Recognition of an Arachnia propionica glycoside hydrolase by a minibinder

A tyrosine on the target's last strand, its ring met by aliphatic and aromatic binder side chains, marks this site on a glycoside hydrolase family 16 protein from Arachnia propionica. The structures and binding effects described here are all computed, not measured.

Target sequence: MSNENTFVQNGELIVRTQYKDGRWSAGGASSADSFSASRGRWEVRAKFPRAKGIGYAFLLWPKDQGWPPEIDFAEGRVNGPEIMGTYHWDSDNKQDHKFVDHEDMSGWHTYGAIVEQDHIIFTLDGKEWGRIDQPNVTDTQMWFGVQTGAMDPNGKEGHTETVDGGVPGALTPPVSDIQIDYVAHYTRS

Starting 64-residue minibinder: MSEEDVKVVVVFDDDDDDDDDDKKKYNEAFKKRYKKVDKNWKLSAFLIPQIINGKSVFVAIIVK

This is the structural model for those sequences.
Amino acid sequence: MSNENTFVQNGELIVRTQYKDGRWSAGGASSADSFSASRGRWEVRAKFPRAKGIGYAFLLWPKDQGWPPEIDFAEGRVNGPEIMGTYHWDSDNKQDHKFVDHEDMSGWHTYGAIVEQDHIIFTLDGKEWGRIDQPNVTDTQMWFGVQTGAMDPNGKEGHTETVDGGVPGALTPPVSDIQIDYVAHYTRS
Amino acid sequence: MSEEDVKVVVVFDDDDDDDDDDKKKYNEAFKKRYKKVDKNWKLSAFLIPQIINGKSVFVAIIVK
């Protein structure tokens, strides 16, 4: 059965965060069972809700579950404005991060990564905003994933409210939907 | 990830099996959405949200 927080409506994938019966719950989706690739260019076309304290990530994850590596090509709060891109590599989880602000996450945009042997480029509407230069960028098979959820003000040990976007409060709607139109993968010609 | 992410792989070819309602549906969804990125990039896969057997999944259209 489908997760109640992940469904298709009007040809769009809906990934929902909701408050119900005193609890937050959230959906998630991936291409793990349909498509994986080694490197190349990824794009997801998506629209975010305006909601305080709701997080998201668009990511690439190893098909063989051998983590790291991981590429988070857009993550942050659904109401923005800051988007972070992250690359995790090597067995000791080395990381690098890039940041951009954008004005309107509630509109339709494409979010992407170009993953090649010696760099990762993060894109917004096809335009580079961040670049990580690393030798021997992972060539493992990776699939696309989307995560969302309400940020926990009392998180697990060592977790606190993140730097930006806060936690749910009185103005956080009980339903917040990420809308996804498509995911695309390209190879360099 | 969820078991609801059932994959259906559709390969474009020149076979004229126009009676396949699923092929027509996926082609229409693809045409409605696809935008070329730029000339240096060739589309290899296009993933669209679909309902298959009551489940919400990404259907992968693989370009050969």

That tyrosine is target Y186. The binder's second strand pairs with the target backbone from V183 to T187, while its third strand lies against target L13, F144 and their neighbours. Each design makes substitutions in the current lead, initially the starting binder.

1. Substituting V to L at position 37 and S to K at position 44 is expected to enhance affinity. The longer loop residue L37 keeps target Y186 and reaches target R41. On the second strand, K44 retains backbone pairing with target H185 but trades serine's side-chain hydrogen bonds for packing against target F35. Added nonpolar contact at either position may explain the gain, and both substitutions enter the current lead.

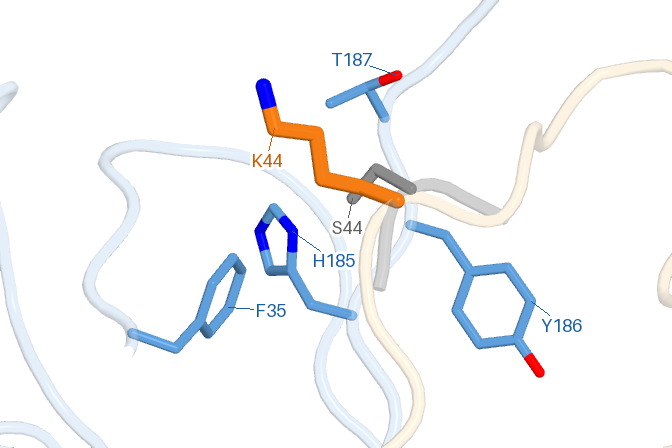
S to K at position 44 near target F35 and H185, with the old side chain gray, the new one orange and target residues blue. Dashes in these pictures mark polar contacts in a single prediction; the text goes by what most predictions agree on, which may be fewer bonds.

2. With V to L at position 8, K to M at position 39 and P to E at position 49, the predicted effect is strongly negative. No reliable binding pose emerges. In the current lead, binder P49 rests against target V8, L13, E12 and D181, where glutamate would plausibly meet both nonpolar surface and like charges. The other substitutions may contribute.

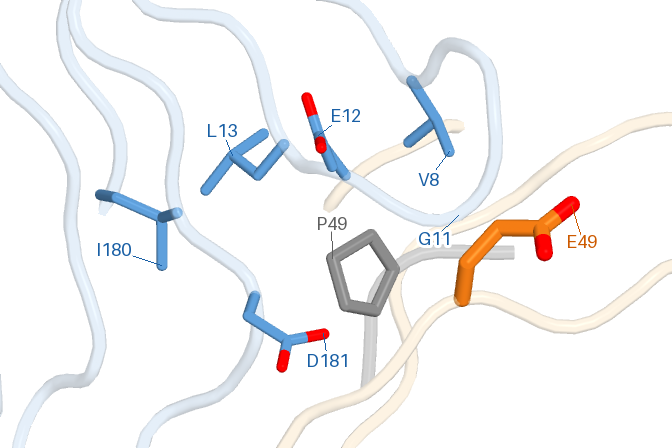
P to E at position 49, with target V8, E12, L13 and D181.

3. Combining R to Q at position 33, A to L at position 45 and P to I at position 49 is expected to reduce affinity greatly. The binder cannot be placed with confidence. Neutral glutamine cannot reproduce the salt bridge from the helix residue R33 to target D181, and the other new side chains may crowd the paired strands.

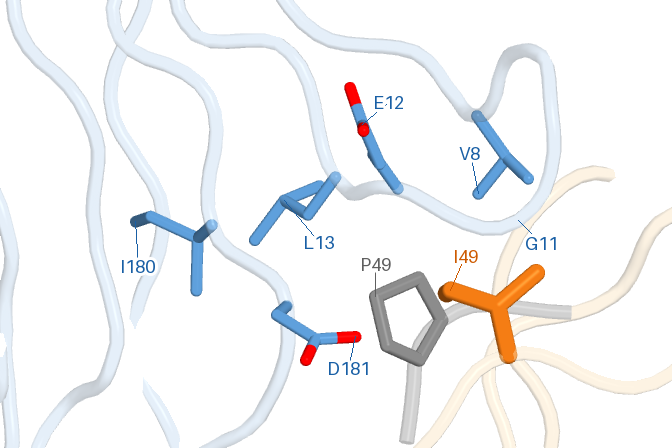
P to I at position 49, with target V8, E12, L13 and D181.

4. For R to W at position 33, W to Y at position 41 and L to V at position 47, the predicted effect is strongly negative. The pose is uncertain, so only the old contacts offer clues. The design removes the charge facing target D181, shrinks the ring lying against target I114 and Y186, and shortens the side chain touching target V183.

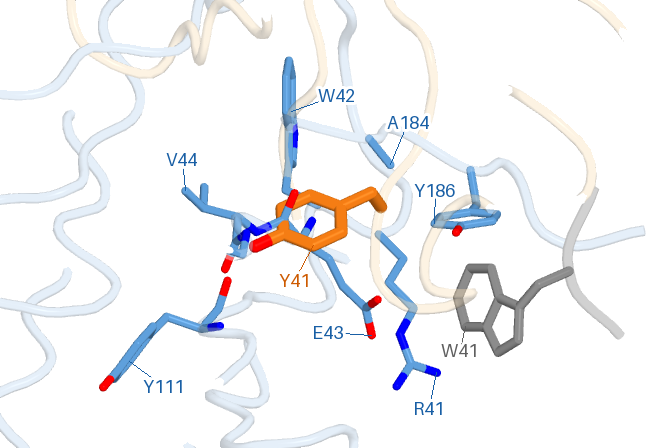
W to Y at position 41, overlaid on the earlier pose, with target R41, E43 and Y186.

5. Changing N to A at position 40, W to Y at position 41 and K to D at position 42 is expected to reduce affinity sharply. Backbone bonds to target T187 and S189 survive. Binder Y41 gains a hydrogen bond to target R188 but loses packing against target G40 and T187, while binder D42 bonds to target S189. The new polar contacts may be poor compensation for tryptophan's broad surface.

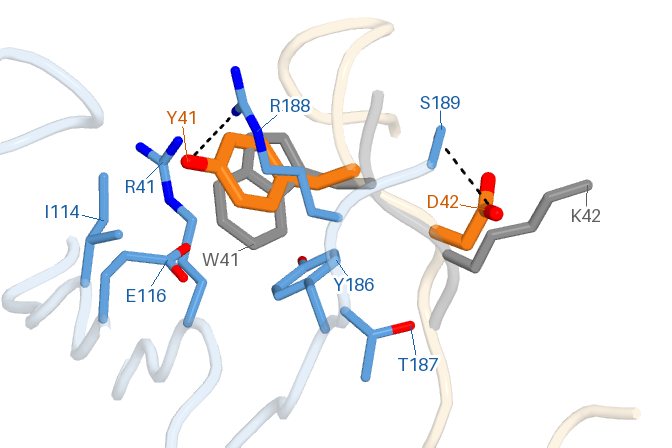
W to Y at position 41 and K to D at position 42, with target I114 and Y186 through S189.

6. Together, Y to F at position 34, N to S at position 40 and K to Q at position 42 have a large negative predicted effect. The loop residue F34 keeps target Y186 and adds target Y182. However, target S189 loses a hydrogen bond from position 40 and packing from position 42, and binder K44 leaves target F35. These modest changes hardly explain so large a decline.

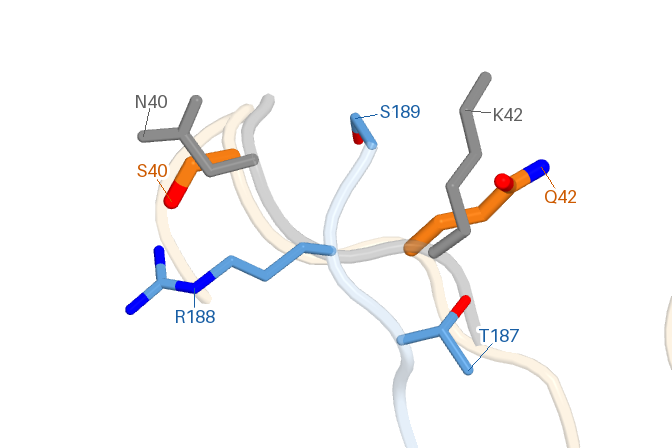
K to Q at position 42 and N to S at position 40, with target T187, R188 and S189.

7. A design with E to L at position 3, K to S at position 44 and A to P at position 45 is expected to reduce affinity greatly. It yields no dependable pose. The starting binder accommodates S44, and its E3 has no lasting target contact, so proline is the likeliest cause: it lacks the amide hydrogen used in strand pairing, here with target H185.

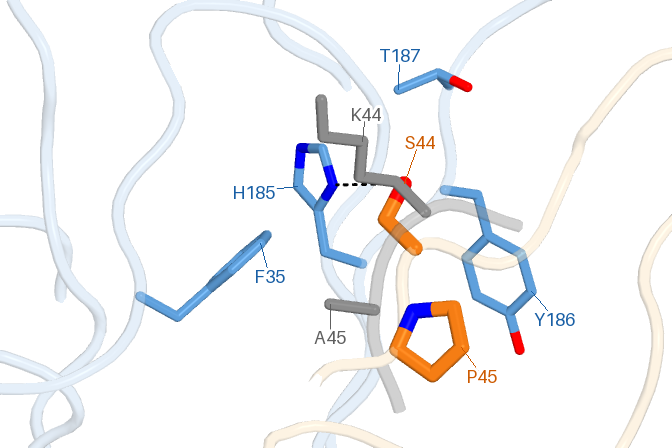
K to S at position 44 and A to P at position 45, with target F35 and H185.

8. The predicted effect of R to K at position 33, A to H at position 45 and S to N at position 56 is negative. Binder K33 preserves the salt bridge to target D181, and binder N56 keeps serine's contacts. H45 on the binder adds a hydrogen bond to target H185, yet binder K44 and I62 both lose target F35, suggesting that the larger side chain disturbs nearby packing.

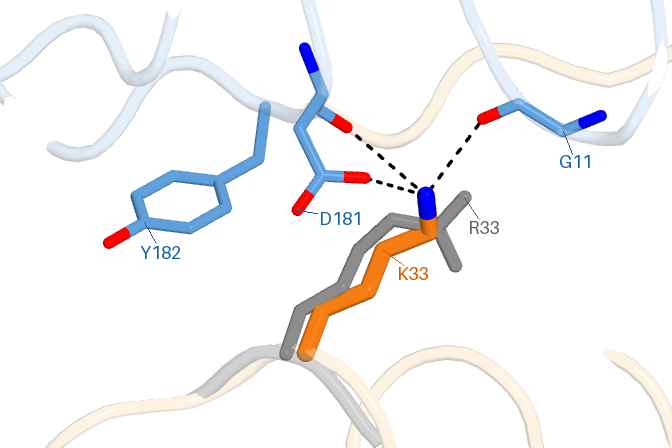
R to K at position 33, with target G11, D181 and Y182.

9. Substituting R to K at position 33, N to G at position 40 and Q to D at position 50 is expected to enhance affinity. Lysine again pairs with target D181, glycine keeps backbone pairing with target S189, and position 50 still only grazes target V8. Elsewhere, binder F58 gains contact with target F144 and I180, a possible indirect source of the benefit. This design becomes the current lead.

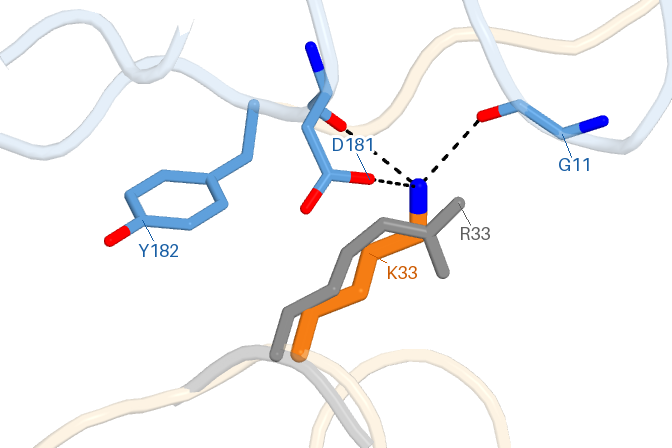
R to K at position 33, beside target G11, D181 and Y182.

10. With E to K at position 4 and K to N at position 7, predicted affinity is essentially unchanged. Binder E4 only brushes target D33, and binder K7 lies against target D33 and S34. Neither replacement keeps a persistent contact, which suggests that these loop interactions contribute little. The current lead stands.

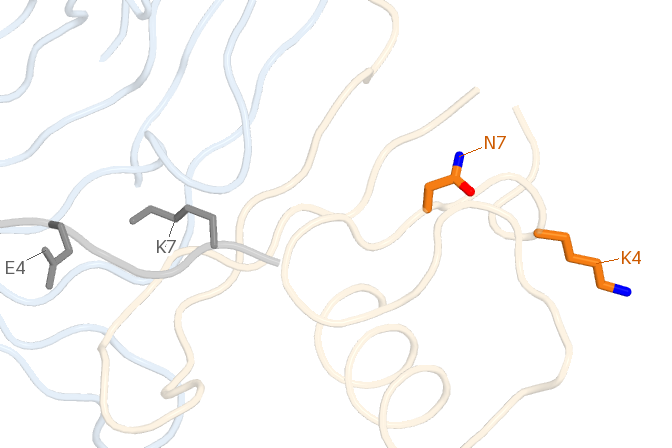
K to N at position 7 and E to K at position 4, with the old binder overlaid on the new pose and no target residue near enough to draw.

11. For V to T at position 11, G to Q at position 40 and S to P at position 56, the predicted effect is positive. Binder Q40 adds hydrogen bonds to target R188 and S189, the former through an amide side chain that glycine lacks. On the third strand, P56 exchanges serine's contacts with target F7 and V8 for packing against target T6. Position 11 remains off the interface. The credit cannot be divided, and all three join the current lead.

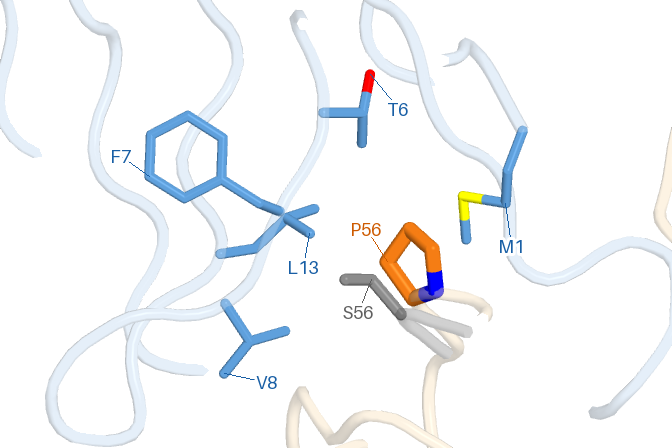
S to P at position 56, with target T6, F7 and V8.

12. Changing F to S at position 12 and A to Y at position 45 is expected to reduce affinity. Position 12 makes no stable target contact in either form. Tyrosine merely repeats alanine's contacts with target F35 and H185, while binder F58 loses target S34 and I180. The added bulk may unsettle the neighbouring strand.

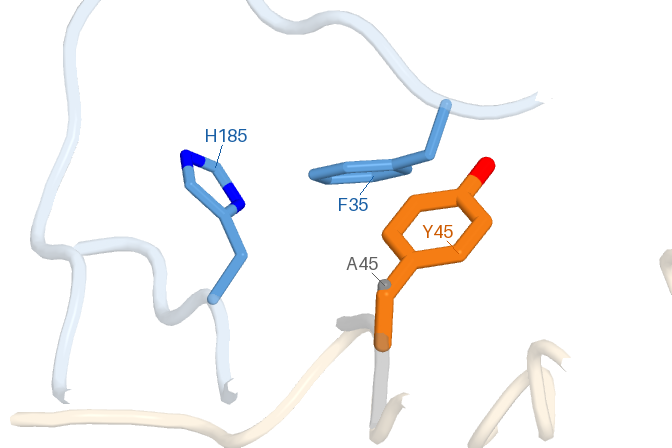
A to Y at position 45, with target F35 and H185.

13. Combining D to S at position 22, A to Y at position 45 and I to F at position 48 gives a strongly negative predicted effect. Binder Y45 lies against target F35 and H185, binder F48 just reaches target D181, and position 22 stays clear. The binder shifts, parting its P56 from target T6 and its F58 from target S30 and S31, perhaps to accommodate the new rings.

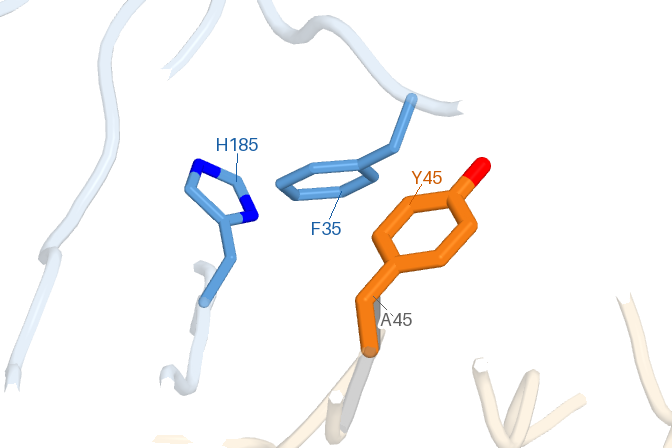
A to Y at position 45, beside target F35 and H185.

14. A design with S to R at position 2, K to R at position 7 and W to E at position 41 is expected to reduce affinity sharply. Neither new arginine holds a target contact. Glutamate forms salt bridges with target R41 and R188 but gives up target I114 and T187; the pose moves, and binder L37 loses its packing. Complementary charge appears unable to replace the large indole.

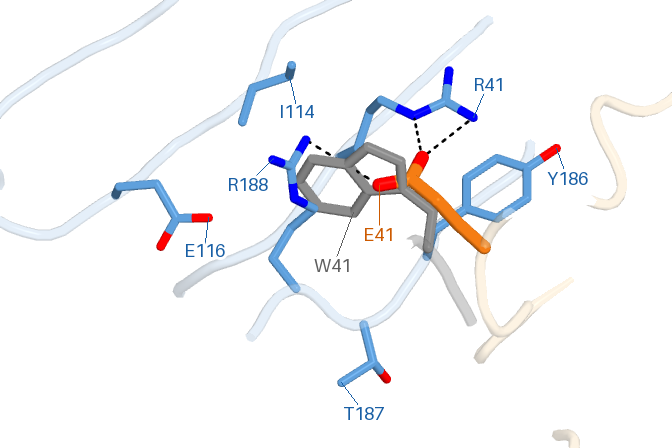
W to E at position 41, with target R41, I114, Y186 and R188.

15. The predicted effect of Q to G at position 40 and I to F at position 48 is strongly negative. Glycine forfeits the hydrogen bond to target R188. Binder F48 does not itself engage the target, but its neighbour P49 loses target V8 and D181. Since G40 is tolerated in design 9, an indirect cost of phenylalanine is plausible.

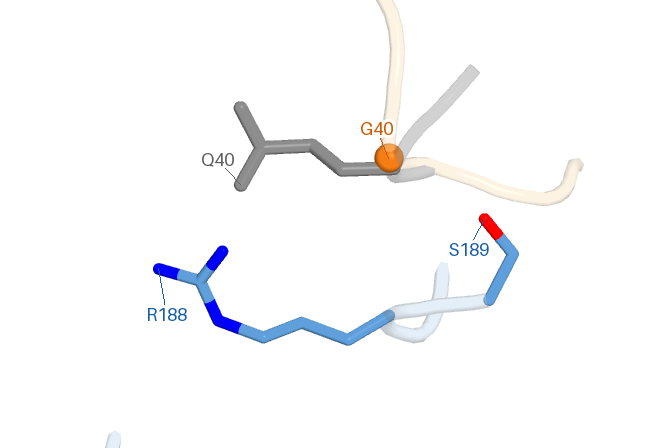
Q to G at position 40, with target R188 and S189.

16. Substituting V to L at position 9, A to L at position 45 and L to H at position 47 is expected to reduce affinity greatly. No convincing pose results. Binder L47 normally lies against target F35 and V183, a nonpolar patch probably ill suited to histidine, and leucine at position 45 may add crowding.

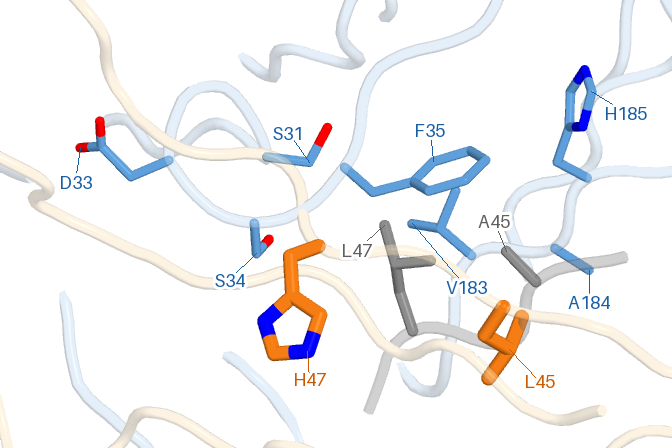
L to H at position 47 and A to L at position 45, overlaid on the earlier pose, with target F35, V183 and H185.

17. With I to L at position 51 and F to Y at position 58, the predicted effect is negative. Leucine only skims target V8, where isoleucine packs. Tyrosine keeps most of phenylalanine's contacts, including target L13, F144 and V183, but loses target I180. Its hydroxyl may fit poorly in this largely nonpolar pocket.

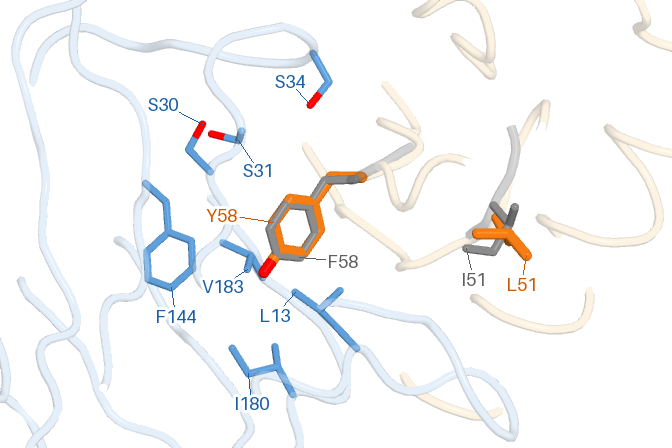
F to Y at position 58 and I to L at position 51, with target L13, F144, I180 and V183.

18. Changing E to S at position 4, K to R at position 7 and P to Q at position 56 is expected to reduce affinity sharply. Binder R7 loses target D33, binder Q56 touches target F7 and V8 instead of T6, and binder Q40 drops a hydrogen bond to target S189. The contacts leave the size of the decline unexplained, though proline's rigidity may matter.

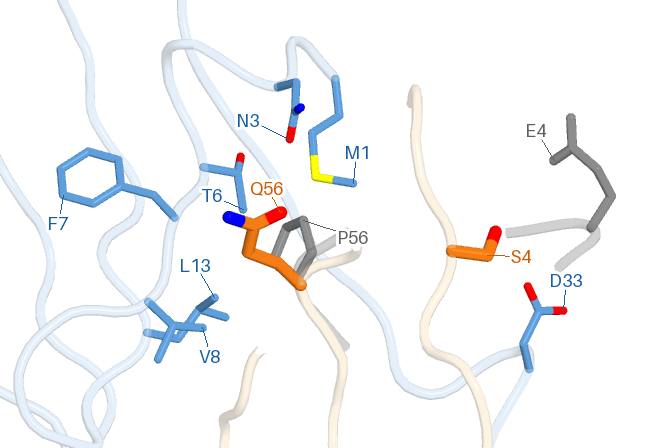
P to Q at position 56 and E to S at position 4, with target T6, F7, V8 and D33.

The best overall is design 11, which is expected to enhance affinity greatly over the starting binder. It carries T11, K33, L37, Q40, K44, D50 and P56, accumulated through designs 1, 9 and 11.

Final sequence: MSEEDVKVVVTFDDDDDDDDDDKKKYNEAFKKKYKKLDKQWKLKAFLIPDIINGKPVFVAIIVK

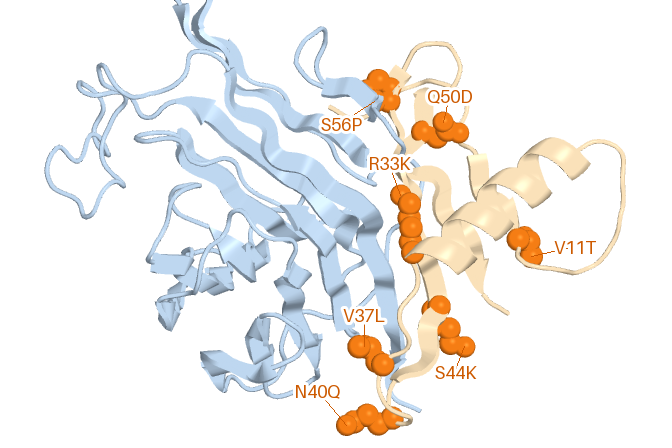
The final complex, with the target pale blue, the binder pale orange and side chains that differ from the start as orange spheres.

The predictions favor a binder that pairs its backbone with target V183 through S189 and anchors an aromatic residue at each end: W41 against target R41, I114 and Y186, and F58 among target L13, F144 and I180. Between them, they favor a small A45 and a nonpolar L47 beside target F35, followed by binder P49 and I51 against target V8. Around this core, the preferred binder offers a positive charge at position 33 for target D181, leucine at 37 for target Y186, glutamine at 40 for target R188, lysine at 44 along the paired strand and proline at 56 for target T6.

Because the substitutions come in groups, each preference is an inference. The predictions argue against bulk or proline at position 45, smaller or charged replacements for binder W41, loss of proline at 49, phenylalanine at 48 and more polar rings at 47 or 58. On this surface, an added hydrogen bond or salt bridge seldom appears to repay disturbed packing.